The target is a Holliday junction resolvase from Bacillota.

Target sequence: MIEFTVLGEPVAQGRPKFSTVGGFPRAYDPAKSRDYKDYVRLAAREFAPAALLEGALGIAVIAYRSTPKSFSKKRAEAAERGEILPISKPDADNYLKGVKDALKGIIWKDDSQVVDAFVKKRYSSKPRIEIKIKELQ

Starting nanobody (both chains numbered sequentially): EVQLVESGGGLVQTGGSLRLSCTASGSISNFNLMGWYRQVPGTQYELVAGILNGRRIYYEDSVKGRFTISRDNAKNTLYLQMNSLKPEDTGMYYCAGYSVERGRKSWGQGTQVTVSS

Here is the predicted structure of the unmutated complex.
């Protein structure tokens, strides 16, 4: 079992955003996704096995987004208990995609090894991503 | 935007020491990662040493035991003490700070370290 937490507002794997300047589309915000992914990789290195895992794996990811500041105290407490859930973008599976991309070559060899995958999207006063990786075989 | 300015690079003989400094224009206490990267000409940037979330220190294997990273939050300054320098340590050294809230790294201009035989 490999288990660790990455502190800070979770950043999901996003599609390139395009803006048009003079009729030419431009990729938007590649640095945000790249730099977050590098941060996740560095956080994971302390927990990386001596050799890349090659067997079947299960992964569980919980993305804790910052509870909105606009929430009342009562509403923020309910969100912390999981009674109010985030239903806005980013989609939960994009957090999972970002984590898998970051951990490939650090913990496992190929994404195809991940045969069980679970992701949750939650609010918290302590934004973070919690990651668990289990060898199944 | 936080500006980062490196100093302390130079020419030194094998076995010598240098101390790099990186002074920030604002607070460094909120960085999720602050560290030193280097680039040897013709290679990729690599993280040499970093402080994650103000607590966990990372060193690249080739510098462990020779380099010491530290910071002074009151002075908004990051340091790299480089001892027992080798010619392989030659490169451009960059200070970088990353906060998830900003969403990208801030980079200094770099300072050259040259280790002669």
């Amino acid at each position: 079992m490999i288990e660790f937490t990455v502190l800070g507002e979770p950043v999901a794997q996003g599609r390139p955003k395009f803006s048009t300047v003079g009729g030419f589309p431009r990729a938007y915000d590649p640095a945000k996704s790249r730099d977050y992914k590098d941060y996740v990789r560095l956080a994971a290195r302390e927990f990386a096995p001596a050799a890349l895992l090659e067997g079947a794996l299960g992964i569980a990811v919980i993305a804790y987004r910052s509870t909105p500041k606009s929430f009342s105290k009562k509403r923020a407490e309910a969100a912390e208990r999981g009674e109010i859930l985030p239903i806005s973008k980013p989609d939960a599976d994009n957090y999972l995609k970002g984590v898998k991309d970051a951990l490939k070559g650090i913990i496992w060899k190929d994404d195809s090894q991940v045969v069980d995958a679970f992701v949750k999207k939650r609010y918290s006063s302590k934004p973070r991503i919690e990651i668990k990786i289990k060898e199944l075989q | 935007e936080v500006q980062l300015v490196e100093s302390g690079g130079g020419l030194v003989q094998t076995g010598g020491s240098l101390r790099l400094s990186c002074t920030a224009s604002g607070s460094i206490s909120n960085f999720n990662l602050m560290g030193w990267y280097r680039q040897v000409p013709g290679t990729q940037y690599e993280l040499v040493a970093g402080i994650l979330n103000g607590r966990r220190i990372y060193y690249e294997d080739s510098v462990k035991g020779r380099f010491t990273i530290s910071r002074d939050n009151a002075k908004n300054t990051l340091y790299l003490q480089m001892n027992s320098l080798k010619p392989e340590d030659t490169g451009m050294y960059y200070c970088a700070g990353y906060s998830v809230e900003r969403g990208r790294k801030s980079w200094g201009q770099g300072t050259q370290v040259t280790v002669s035989s």

All structures and outcomes here are computational predictions, judged at the binding interface rather than measured.

## Mutant 1

Q: In the nanobody's CDR2, N53 rests against target L7 and hydrogen-bonds to target Y39. What does N53→L do?

A: The mutant is a poorer predicted binder than the starting baseline. Leucine still touches L7 but cannot hydrogen-bond to Y39, which probably explains the loss.

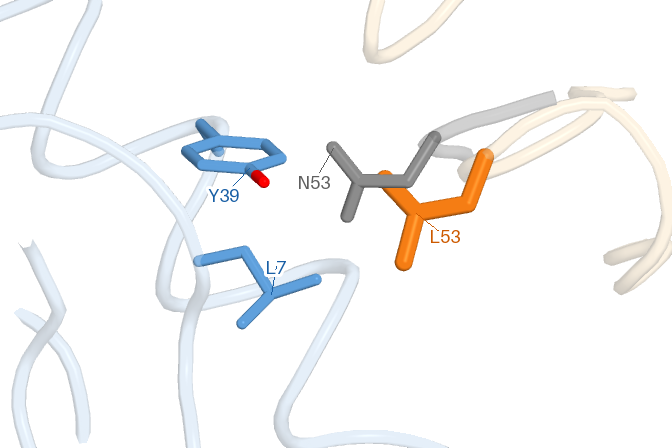
N53→L beside target L7 and Y39, with the old side chain gray, the new one orange and target residues blue. Throughout, dashed lines are the polar contacts of just the one model drawn; the text follows the consensus of the predictions, so the two can differ.

## Mutant 2

Q: In CDR3, V100 lies against target G8, E9 and Y39, while G103 skims target A31, K32 and D35. How does N53→L + V100→S + G103→P fare?

A: It is expected to reduce affinity sharply. No reliable complex emerges, so the blame cannot be assigned to any one replacement.

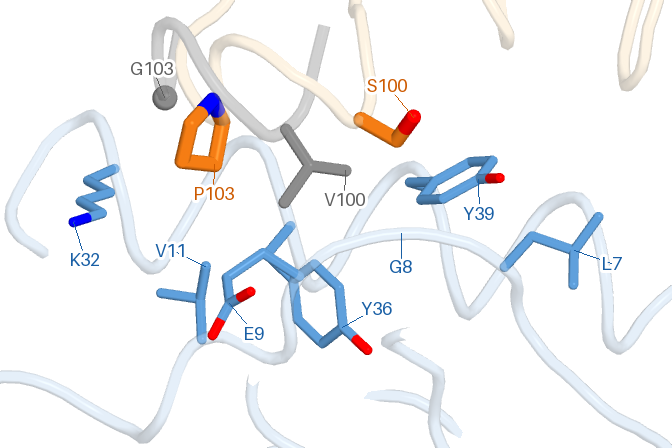
V100→S + G103→P near target G8, E9, K32 and Y39.

## Mutant 3

Q: CDR1's L33 contacts target L42, CDR2's Y58 contacts target R45, and G103 sits at the interface's edge. What follows from L33→K + Y58→P + G103→R?

A: The set is predicted to be very harmful, and its binding position is uncertain. A charge beside hydrophobic L42 and the loss of a ring against R45 are both plausible causes.

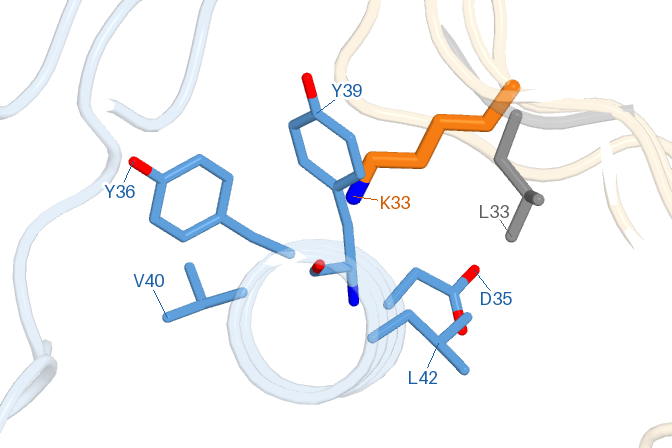
L33→K overlaid on the earlier pose, near target Y39 and L42.

## Mutant 4

Q: CDR2's I57 has no consistent partner, and V100 touches target G8, E9 and Y39. What about I57→P + V100→S?

A: This is a better predicted binder and becomes the baseline. S100 stays against G8 and hydrogen-bonds to the E9 backbone, a natural role for a small polar residue beside a loop. P57 makes no lasting contact but may stiffen CDR2, so either replacement could contribute.

Elsewhere, binder N32 takes over from N53 in hydrogen-bonding to Y39, and binder L33 also reaches that ring. Binder R55 gains a salt bridge to target E46, while binder K105 loses its bridge to target D35.

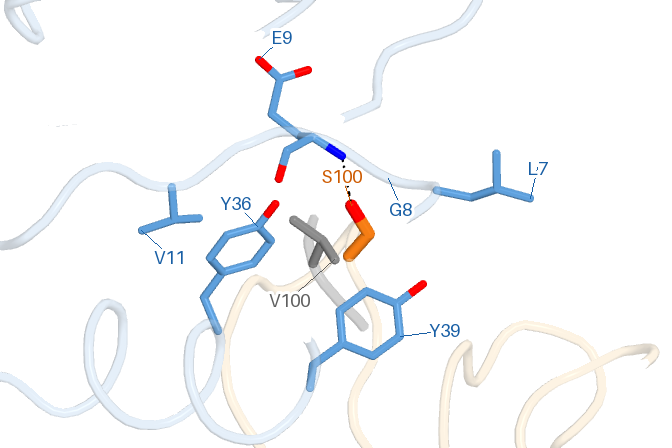
V100→S beside target G8, E9 and Y39.

## Mutant 5

Q: CDR3's Y98 lies against D35, Y36 and Y39 on a target helix. Does Y98→F, which removes only a hydroxyl, matter?

A: A large drop in affinity is expected, and the nanobody cannot be placed with confidence. Y98 had no evident hydrogen bond to the target, so its contacts do not explain this.

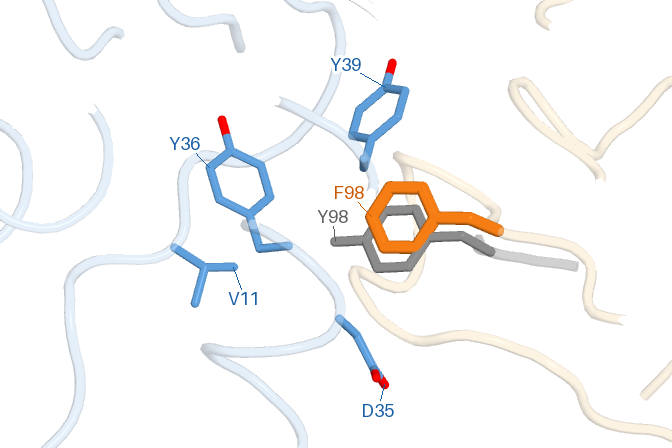
Y98→F near target D35, Y36 and Y39.

## Mutant 6

Q: CDR2's L52 sits on a hydrophobic patch formed by target Y39, L42 and A43. What happens with the shorter side chain of L52→V?

A: The replacement is predicted to be helpful and joins the baseline. Valine touches the same residues. Its compact, branched shape may fit the helix more comfortably, though the contacts show no difference.

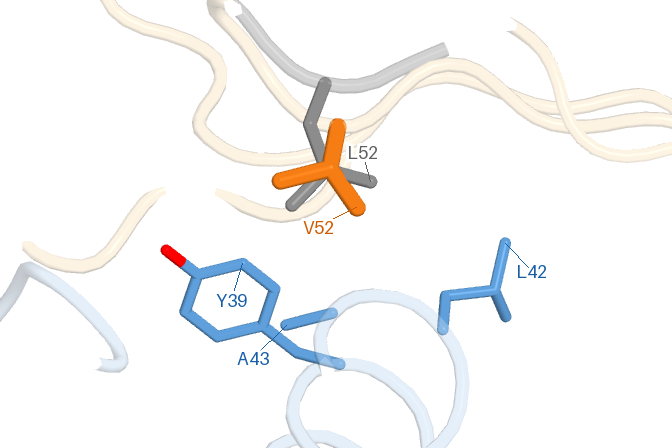
L52→V against target Y39, L42 and A43.

## Mutant 7

Q: Binder L33 touches target Y39 and L42, and S100 bonds to the target E9 backbone. CDR3's K105 hydrogen-bonds to target D35 and pairs with target D38. What comes of L33→H + S100→Y + K105→R?

A: The result is a far poorer predicted binder with no dependable pose. Arginine preserves the charge, so the likelier suspects are polar histidine on a hydrophobic patch and bulky tyrosine against the target loop.

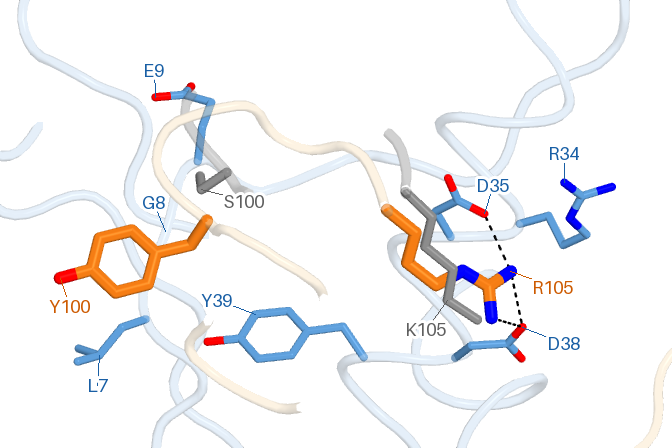
K105→R + S100→Y near target G8, E9, D35 and D38.

## Mutant 8

Q: With V52 in the baseline, binder Y98 still meets target D35, Y36 and Y39. How does Y98→F do here?

A: It is predicted to be strongly harmful. Phenylalanine keeps the same neighbours, but binder R104 loses touch with target K32. CDR3 may settle differently, although that hardly explains so large a drop.

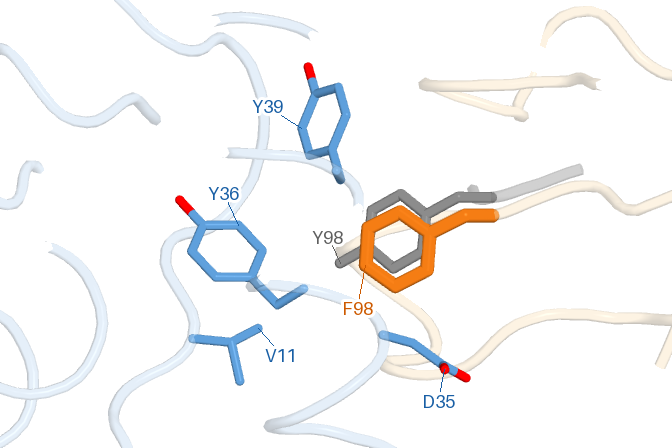
Y98→F beside target D35, Y36 and Y39.

## Mutant 9

Q: Binder N53 and E101 have no stable partners in this baseline, while S100 touches target G8 and bonds to the E9 backbone. What is the effect of N53→L + S100→V + E101→S?

A: The combination is expected to reduce affinity. V100 regains its original contacts with target G8, E9 and Y39 but lacks the hydrogen bond, and binder R104 leaves target K32. L53 and S101 find no partners, which points to the lost serine without proving it responsible.

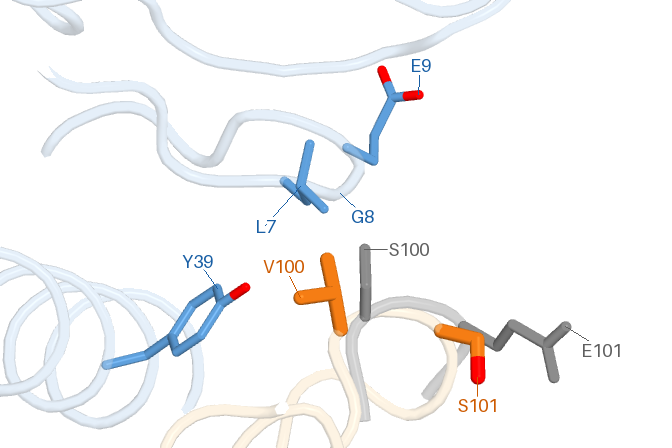
S100→V + E101→S near target G8, E9 and Y39.

## Mutant 10

Q: Binder N53 no longer holds target L7 or Y39. What does N53→L alone do now?

A: It is predicted to be harmless, with no clear gain, so the baseline stays. Leucine makes no regular contact either. Unlike in mutant 1, there is no hydrogen bond to lose, which probably accounts for the difference.

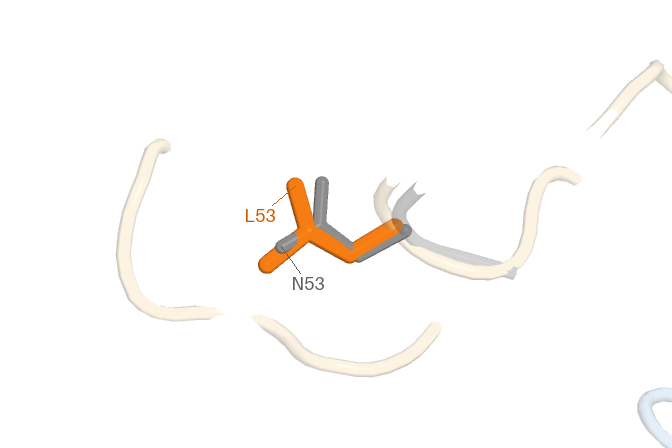
N53→L, with no target residue close enough to be drawn.

## Mutant 11

Q: Binder N53 is unengaged, and Y98 rests against target D35, Y36 and Y39. How does N53→L + Y98→F compare with the baseline?

A: It is a poorer predicted binder, though less severely so than Y98→F alone. F98 keeps its neighbours, and binder R104 again loses target K32. L53 now reaches target L7, a hydrophobic pairing that may offset part of the cost.

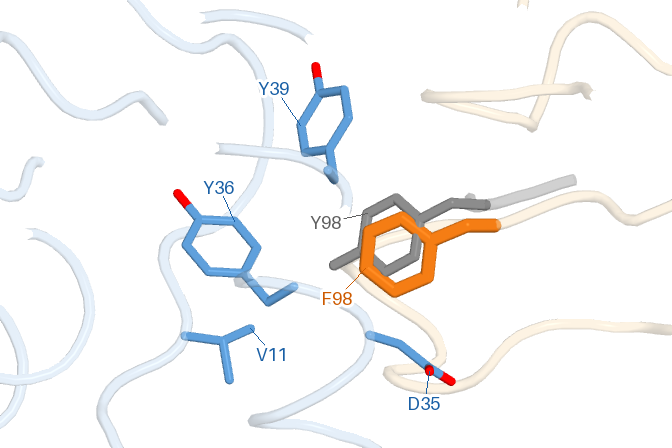
Y98→F next to target D35, Y36 and Y39.

## Mutant 12

Q: Binder G103 only brushes target K32. What happens when G103→P restricts this part of CDR3?

A: Affinity is expected to fall steeply. Proline presses against target V11 and K32, but the nanobody shifts. Binder R55 and S100 lose their hydrogen bonds to the backbones of target T5 and E9. In this setting, the new contact seems a poor trade for those anchors.

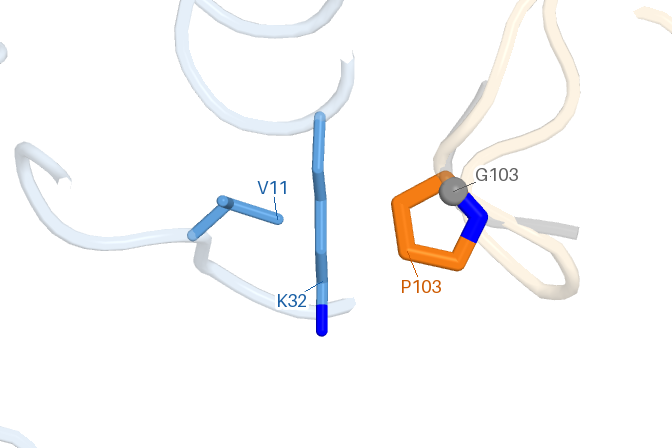
G103→P beside target V11 and K32.

## Mutant 13

Q: CDR2's R56 grazes target E46, S100 bonds to the target E9 backbone, and G103 is near target K32. What does R56→Y + S100→Q + G103→D bring?

A: These replacements are predicted to be highly harmful together, leaving no trustworthy pose. Glutamine may be too long for serine's place, and tyrosine removes a positive charge near E46, but their effects cannot be separated.

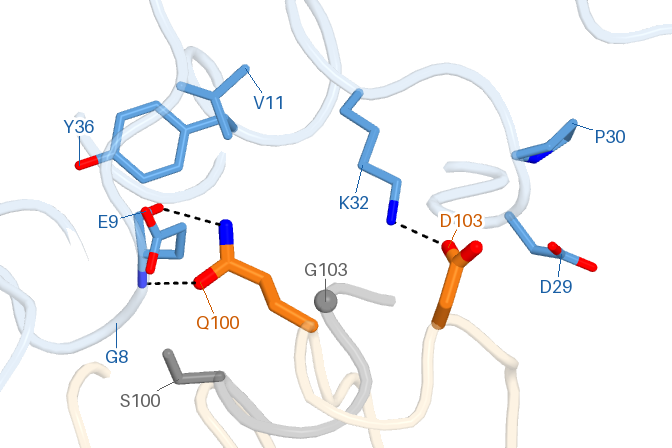
S100→Q + G103→D near target G8, E9, V11 and K32.

## Mutant 14

Q: Binder R55 bonds to the target T5 backbone, pairs with E46 and leans on F47. Binder L33 and Y98 both touch target Y39, along with L42 and D35/Y36 respectively. How does L33→R + R55→Y + Y98→G fare?

A: It is a much poorer predicted binder, without a credible docking position. It puts a charge on the hydrophobic patch, removes a salt-bridge partner and strips away an aromatic ring, any of which could be costly.

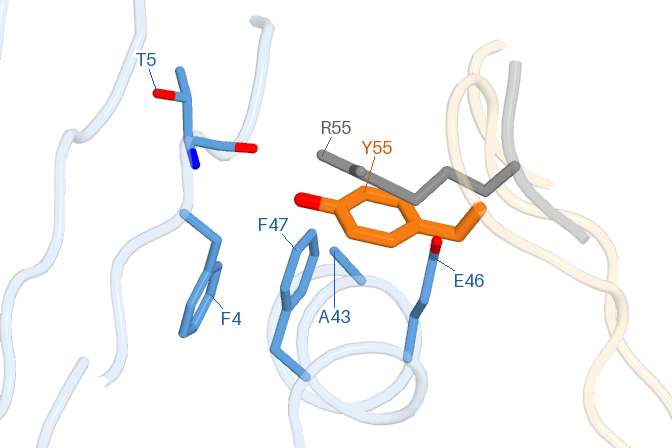
R55→Y overlaid on the earlier pose, near target T5, E46 and F47.

## Mutant 15

Q: Binder N53 has no firm contact, Y98 lies against target D35, Y36 and Y39, and G103 skims target K32. What does N53→L + Y98→F + G103→P do?

A: Together they are expected to enhance affinity, and the mutant becomes the baseline. L53 nestles against target L7 and Y39, F98 keeps tyrosine's neighbours, and P103 only grazes K32.

Binder S100 trades contact with target G8 for closer contact with E9 and adds a backbone hydrogen bond to K32. Binder R55 draws closer to target E46, while binder L33 and R104 lose target Y39 and A31 respectively. None of these replacements helps alone, so they probably cooperate, perhaps by settling CDR3 into a shape that also lets L53 engage.

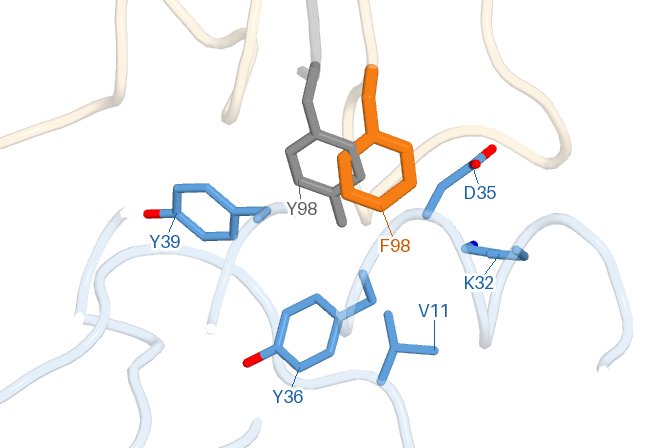
Y98→F among target K32, D35, Y36 and Y39.

## Mutant 16

Q: Binder L53 touches target L7 and Y39, R55 engages target T5, A43, E46 and F47, and S100 bonds to target E9 and K32. What about L53→Y + R55→Y + S100→A?

A: The set is predicted to be severely harmful, and no convincing complex forms. Losing arginine's charge and serine's hydroxyl may undo the polar anchors, while Y53 could crowd the hydrophobic patch.

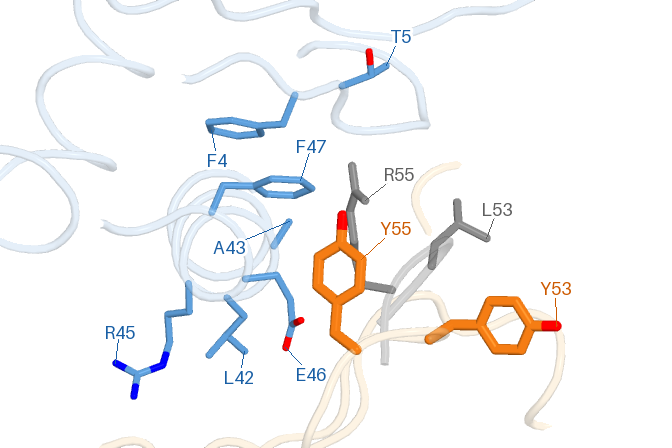
R55→Y + L53→Y near target T5, A43, E46 and F47.

## Mutant 17

Q: Binder P103 makes only glancing contact with target K32. What does the large ring of P103→W do there?

A: It is expected to reduce affinity greatly, and the pose becomes uncertain. Tryptophan may be too bulky for this spot, and it gives up whatever loop shape proline supports.

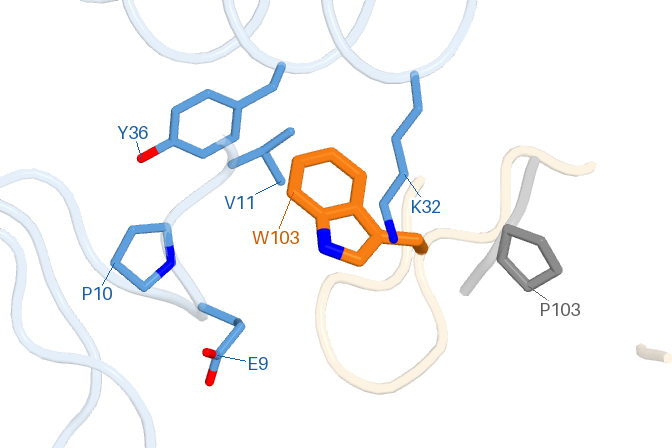
P103→W overlaid on the earlier pose, near target E9, V11 and K32.

## What this target wants

The best design is mutant 15, carrying L52→V + N53→L + I57→P + Y98→F + V100→S + G103→P. It is a far better predicted binder than the start, with a confidently modelled interface.

Final sequence: EVQLVESGGGLVQTGGSLRLSCTASGSISNFNLMGWYRQVPGTQYELVAGIVLGRRPYYEDSVKGRFTISRDNAKNTLYLQMNSLKPEDTGMYYCAGFSSERPRKSWGQGTQVTVSS

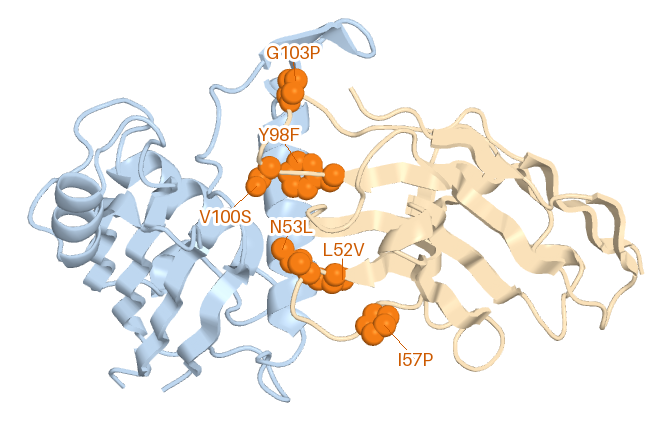
The final complex, with the target pale blue, the binder pale orange and the side chains that differ from the start as orange spheres.

The predictions favor hydrophobic cover for target L7, Y39, L42 and A43, supplied by binder L33, V52 and L53, with N32 and Y58 alongside. Valine is preferred to leucine at 52. An aromatic ring at binder 98 lies against target D35, Y36 and Y39.

Around this core, they favor positive charges facing acidic residues: binder R55 and R56 at target E46, and K105 at target D35. Small polar S100 reaches the target E9 backbone, and the backbones of binder S100 and R102 bond to target K32.

They disfavor tryptophan at binder 103. Charged or polar residues at 33, large ones at 100 and tyrosine at 55 also look risky, though these appear only in combinations. Finally, they favor keeping L53, F98 and P103 together, since F98 or P103 introduced without both partners is predicted to weaken binding.